The target is a ferrous iron transporter FeoA-like domain-containing protein, and the binder is a nanobody of 126 residues.

Target sequence: MKIPLSEVKKGETVKVNCVSCGFGLIKRLSSLGLYNGSDIKVIKNDSRGPLILKVLNSKIAIGRGQARKIIVEK

Starting nanobody: QVQLVESGGGLVQAGGSLRLSCAASGRTSIIYATGWFRQAQGKEREFVATIFSEGGDTYYTNSVKGRFTISRDDATNTVYLQMNSLKPEDTAIYYCAANLDPEFYIIDKASGYDYWGQGTQVTVSS

Predicted complex (target, then binder):
Amino acid sequence: MKIPLSEVKKGETVKVNCVSCGFGLIKRLSSLGLYNGSDIKVIKNDSRGPLILKVLNSKIAIGRGQARKIIVEK
Amino acid sequence: QVQLVESGGGLVQAGGSLRLSCAASGRTSIIYATGWFRQAQGKEREFVATIFSEGGDTYYTNSVKGRFTISRDDATNTVYLQMNSLKPEDTAIYYCAANLDPEFYIIDKASGYDYWGQGTQVTVSS
Repeated sequence: MKIPLSEVKKGETVKVNCVSCGFGLIKRLSSLGLYNGSDIKVIKNDSRGPLILKVLNSKIAIGRGQARKIIVEK
Repeated sequence: QVQLVESGGGLVQAGGSLRLSCAASGRTSIIYATGWFRQAQGKEREFVATIFSEGGDTYYTNSVKGRFTISRDDATNTVYLQMNSLKPEDTAIYYCAANLDPEFYIIDKASGYDYWGQGTQVTVSS
């Protein structure tokens, strides 16, 4: 099931599936080490503030506006 | 524009405590996160802790969990790092850093932070 990253609940792990994402967003994701098929664990997703993700050994903050554009698969 | 000034460093014996302060000035309302990094002689700058302005969430590197506490005082625009149970391995220059970009950044890497202080030395003797 494909959903925006902004809708993934705390504690869930999903895969990046952003084939139709805009070129600029794909480039930004790759600069963070995120490619289609990458696993992301959502550590924090409150109704306020950025989403906090765990990717391998790093923690990444992504603003909610950007998270709405990133498509992931459960 | 944001300016960051660290204070509170010094010499302390192993097992002791220090409290570092990071005072922010300028357009402090645009700060999204404030973090501490440290750099020991001959090593790369490494992440210690960060605190988010909104919500107050905190994140720590594993080697300091349970010993260090990051906190924030909104009234004075100051972020603190309380360092307890200090070890000789904690000896380093400690830098305060601020992230102003809410879109994308890596929390535990120096490249994720836009403004930096000059650093304060912490030396832990055995």

The site centres on the target strand S58 to I62. Around it lie strand residues K44 and I52, the R48 to P50 loop, and helical residues including L25, R28, L32 and Q66. Numbering is sequential along each chain, with no antibody scheme.

Every structure and binding outcome here is computed rather than measured. Each mutant of the nanobody is compared with the baseline, the best design so far.

## Mutant 1: I107V

I107, in CDR3, rests against target I52, K59, I60 and A61, with a backbone hydrogen bond to K59. Under I107V, interaction with the target is predicted to be essentially unaffected. Valine keeps all but the I52 contact, while binder F52 loses target A61. A smaller branched hydrophobe seems sufficient, but a tie leaves the baseline in place.

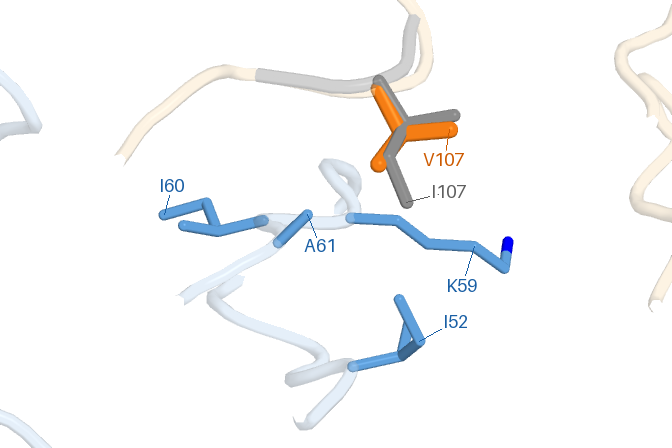
I107V beside target I52, K59, I60 and A61, with the old side chain gray, the new one orange and target residues blue. In every panel, a dashed line is a polar contact in that particular model; the discussion ignores those that don't recur across predictions.

## Mutant 2: E54I/D108V

E54, in CDR2, grazes target R48 and G49, and D108, in CDR3, hydrogen-bonds to the target K59 backbone. Once E54I/D108V is introduced, the nanobody becomes a weaker predicted binder. No reliable pose emerges. Hydrophobic side chains may suit these backbone-facing spots poorly, though neither mutation can be blamed alone.

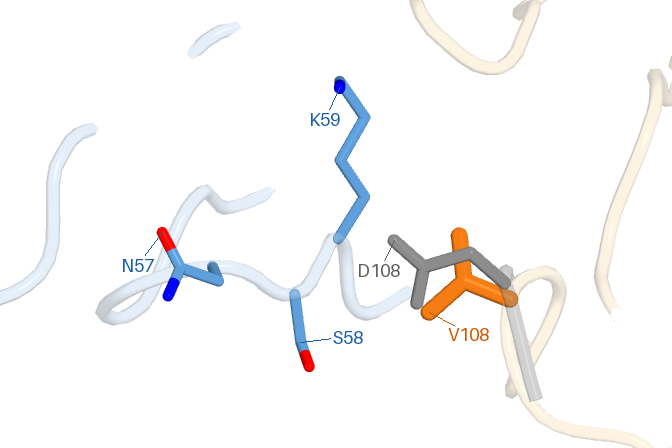
D108V, laid onto the baseline pose, with target N57, S58 and K59.

## Mutant 3: I106L

I106, in CDR3, touches L32 on a target helix. I106L leaves predicted binding about unchanged. Leucine contacts target I60 instead, so one hydrophobic contact probably substitutes for another.

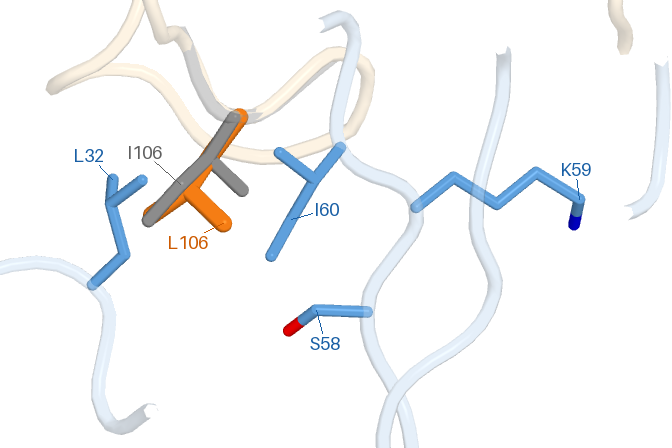
I106L with target L32, S58, K59 and I60.

## Mutant 4: D108R

D108R reverses the charge of the CDR3 residue that bonds to the target K59 backbone. Against the baseline, this mutant is predicted to bind more weakly. Its placement is uncertain, but a long, positive side chain near target K59 could plausibly cost the hydrogen bond and add repulsion.

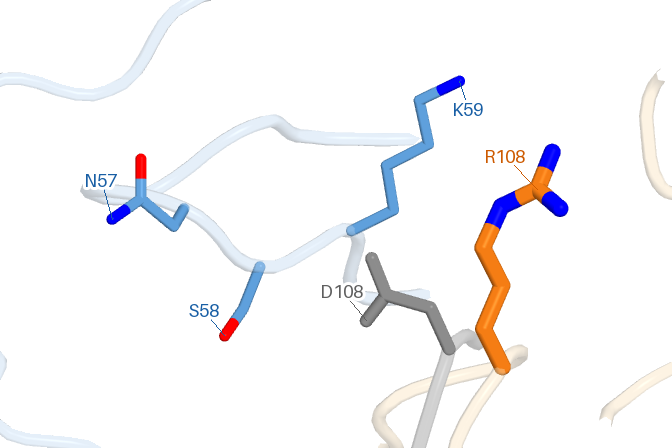
D108R with target N57, S58 and K59.

## Mutant 5: S111E

S111, in CDR3, has no consistent contact with the target. Versus the baseline, S111E is expected to bind about equally well. Glutamate finds no partner either, which may explain the tolerance, although binder D108 now leans against target K59.

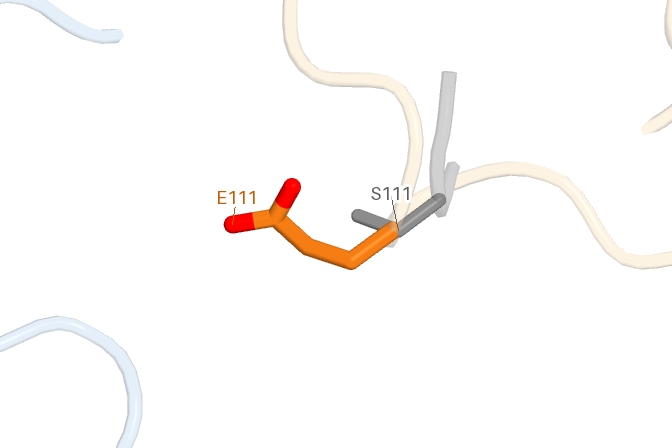
S111E, with no target residue near enough to draw.

## Mutant 6: Y59W/I107E

Y59, in CDR2, touches target I52, while I107 covers both I52 and the target strand from K59 to A61. For Y59W/I107E, predicted binding deteriorates relative to the baseline. There is no dependable pose to inspect. Burying a charge on a hydrophobic patch is a likely cost, but the bulkier tryptophan may contribute.

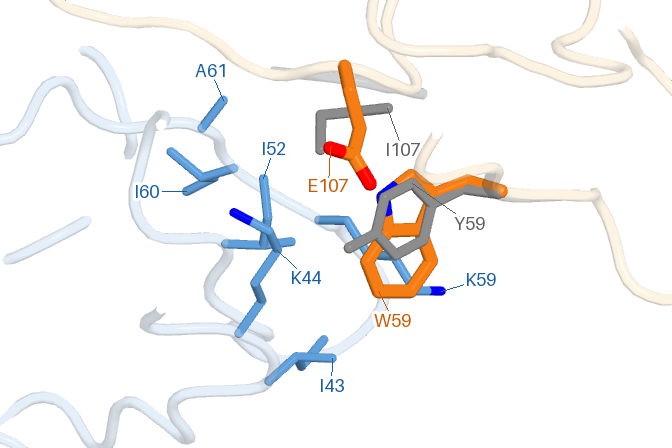
Y59W/I107E, laid onto the baseline pose, with target I43, K44, I52, K59, I60 and A61.

## Mutant 7: I107S

Serine replaces the CDR3 isoleucine lying over target I52 and K59 to A61. Under I107S, interaction with the target is predicted to be disfavoured. The complex cannot be placed with confidence. Since valine is tolerated and serine is not, this position appears to need nonpolar bulk.

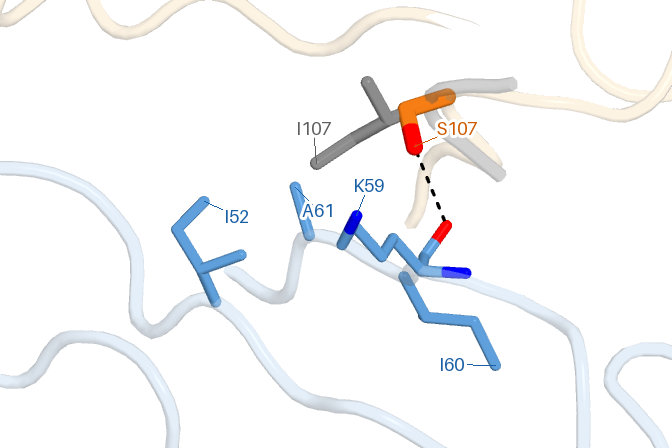
I107S with target I52, K59, I60 and A61.

## Mutant 8: E103G

E103, in CDR3, forms a salt bridge with target R28, touches Q66 and shares a backbone hydrogen bond with G63. Once E103G is introduced, the modelled binder becomes neither clearly tighter nor weaker. Glycine keeps the G63 bond. Binder F104 loses target I70 but gains a backbone hydrogen bond to R28, perhaps offsetting the missing salt bridge.

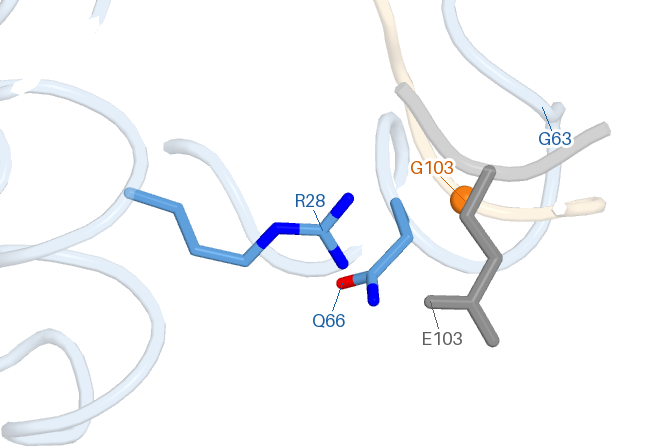
E103G with target R28, G63 and Q66.

## Mutant 9: E54D/D108H

Binder E54 skims target R48 and G49, and binder D108 bonds to the target K59 backbone. E54D/D108H leaves computed binding roughly unchanged. D54 contacts target G49 and hydrogen-bonds to its backbone, whereas H108 only brushes target N57, S58 and K59. Gain and loss may cancel. The starting design remains the baseline.

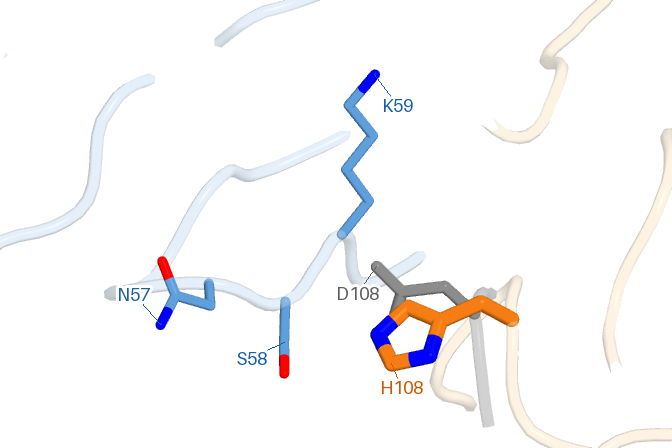
D108H with target N57, S58 and K59.

## Mutant 10: Y105M

Y105, in CDR3, lies against target A61 and pairs with it backbone to backbone. Set against the baseline, Y105M is predicted to bind far more tightly, and it becomes the new baseline.

Methionine keeps only the backbone bond. Binder D57 no longer sits close to the like-charged target D46, which may help, but binder F52 and F104 lose target I52 and L25 respectively. The contacts do not explain so large a gain.

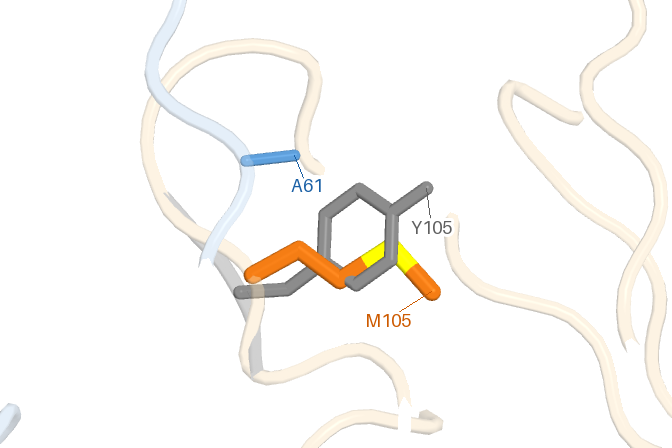
Y105M with target A61.

## Mutant 11: D57S

D57, in CDR2, lies against target K44 and forms a salt bridge with it. Versus the baseline, D57S is predicted to bind better, and it is carried forward with Y105M.

Serine only grazes target K44, D46, R48 and G49. However, the backbone of binder T58 now hydrogen-bonds to K44, and binder K109 bonds to the backbone of target N57. A small neutral residue may let CDR2 settle more comfortably near acidic D46.

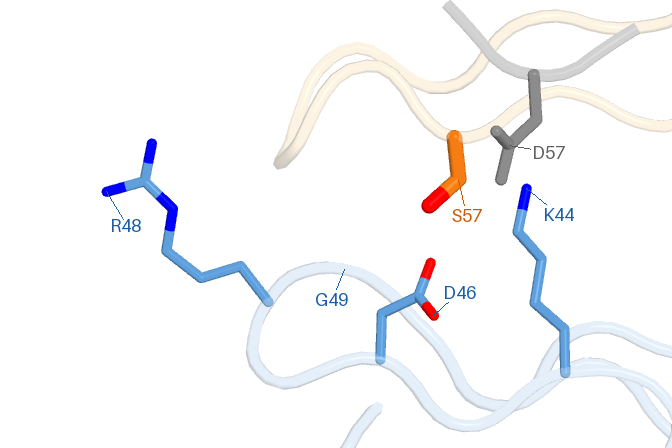
D57S with target K44, D46, R48 and G49.

## Mutant 12: S57D/F104L

Binder S57 makes only glancing contact around target K44, and F104, in CDR3, sits against target L25, R28, I60 and I62. For S57D/F104L, predicted binding deteriorates relative to the baseline.

L104 touches target R28, L32 and I62. D57 regains its salt bridge, but the hydrogen bonds from binder T58 and K109 disappear, and binder Y59 loses target K59. Undoing D57S probably contributes, so leucine cannot be judged separately.

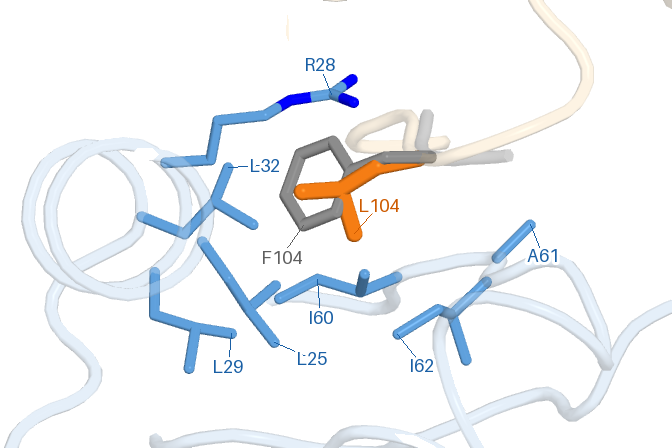
F104L with target L25, R28, L29, L32, I60, A61 and I62.

## Mutant 13: E103G/F104I

In this baseline, binder E103 hydrogen-bonds to target Q66 and the G63 backbone, while F104 touches target L25, R28, I60 and I62. Under E103G/F104I, interaction with the target is predicted to be favoured, and both mutations join the baseline.

G103 keeps the G63 bond, and I104 nestles against target L32, I62 and Q66. Binder F52 regains target I52. Binder E54 bonds to the target R64 backbone and reaches P50, which binder Y32 largely releases. A flexible glycine beside a compact hydrophobe may let the loops reseat. E103G alone is neutral in the starting design, so F104I or the pairing may be responsible.

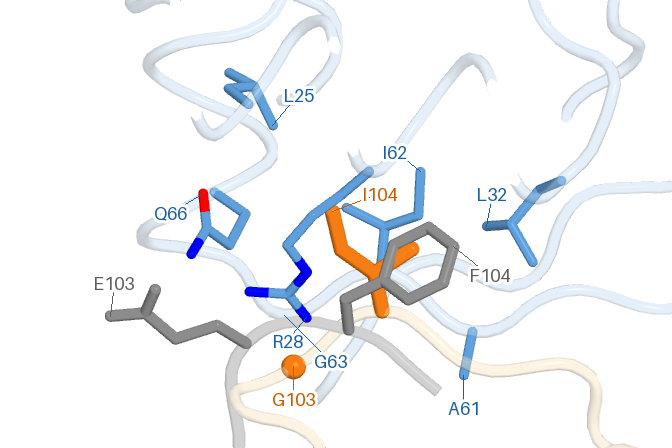
E103G/F104I with target L25, R28, L32, A61, I62, G63 and Q66.

## Mutant 14: Y32V/Y59R

Y32, in CDR1, lightly touches target P50, I62 and G63, and binder Y59 rests on target I52 and K59. Once Y32V/Y59R is introduced, the nanobody becomes a far weaker predicted binder.

V32 makes no lasting contact. R59 still reaches I52 but brings positive charge close to target K59. Binder E54 loses its P50 contact and R64 bond, and binder T58 its bond to K44. Repulsion and lost aromatic support are both plausible causes.

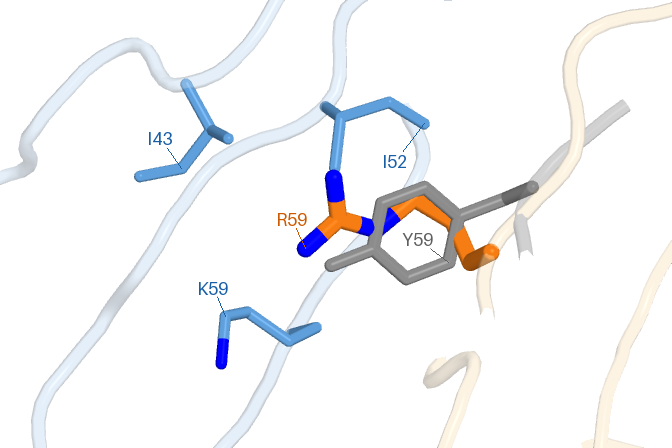
Y59R with target I43, I52 and K59.

## Mutant 15: E54A/I104H

Binder E54 lies against target G49, P50, G63 and R64, bonding to the R64 backbone, and I104 contacts target L32, I62 and Q66. E54A/I104H weakens predicted binding.

A54 scarcely reaches G49. H104 touches target R28, L32 and I62 and hydrogen-bonds to Q66, while binder F52 and I106 lose target I52 and L32 respectively. The cost may come from shortening glutamate, from placing a polar ring among hydrophobes, or both.

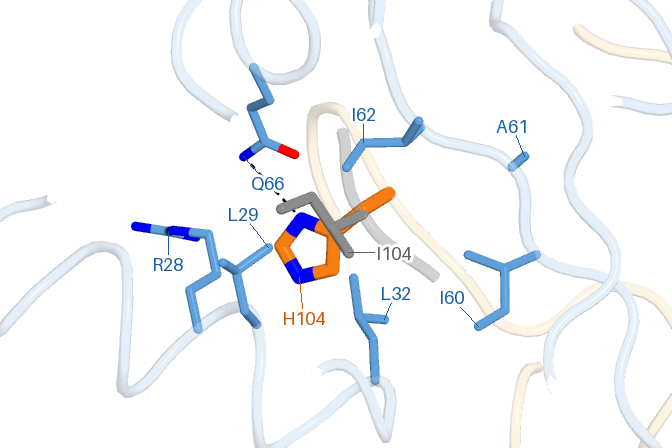
I104H with target R28, L29, L32, I60, A61, I62 and Q66.

## Mutant 16: M105D

M105, in CDR3, meets the target through its backbone bond with A61. Compared with the baseline, M105D is expected to bind more weakly. Aspartate keeps that bond and adds a salt bridge with target R28, but binder I107 loses target I60. Stripping water from the carboxylate may cost more than the bridge returns.

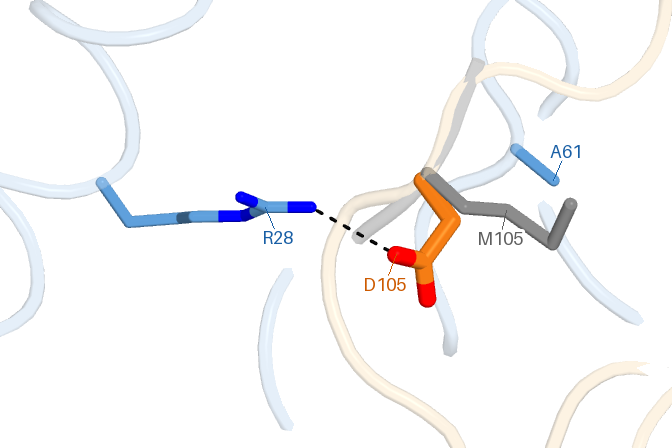
M105D with target R28 and A61.

## What the target wants

The best design is mutant 13, carrying D57S/E103G/F104I/Y105M. It has a confidently modelled interface and is predicted to bind far better than the start.

Final sequence: QVQLVESGGGLVQAGGSLRLSCAASGRTSIIYATGWFRQAQGKEREFVATIFSEGGSTYYTNSVKGRFTISRDDATNTVYLQMNSLKPEDTAIYYCAANLDPGIMIIDKASGYDYWGQGTQVTVSS

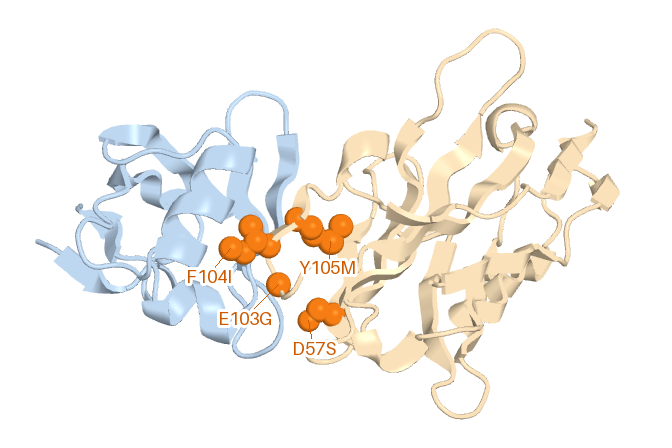
The final complex, with the target pale blue, the binder pale orange and the side chains changed by D57S/E103G/F104I/Y105M as orange spheres.

The predictions favour a CDR3 that runs along the target strand, with binder positions 103, 105 and 107 pairing backbone to backbone with target G63, A61 and K59. Glycine suffices at 103, and methionine is preferred to tyrosine or aspartate at 105. Aliphatic side chains suit the positions around them: isoleucine at 104 (alongside G103), isoleucine or leucine at 106, and isoleucine or valine at 107. Binder D108 and K109 add hydrogen bonds to the target backbone.

In CDR2, the favoured design keeps aromatic F52 and Y59 over target I52, and E54 against target P50 and R64. It has a small neutral residue at 57, next to the T58 backbone bond with target K44.

The predictions argue against serine at binder position 107 and arginine at 108 and, less certainly because they come from paired mutations, against glutamate at 107 and arginine at 59. Salt bridges are a poor guide here: aspartates at 57 and 105 both form them, yet neutral serine and methionine give better predicted binding.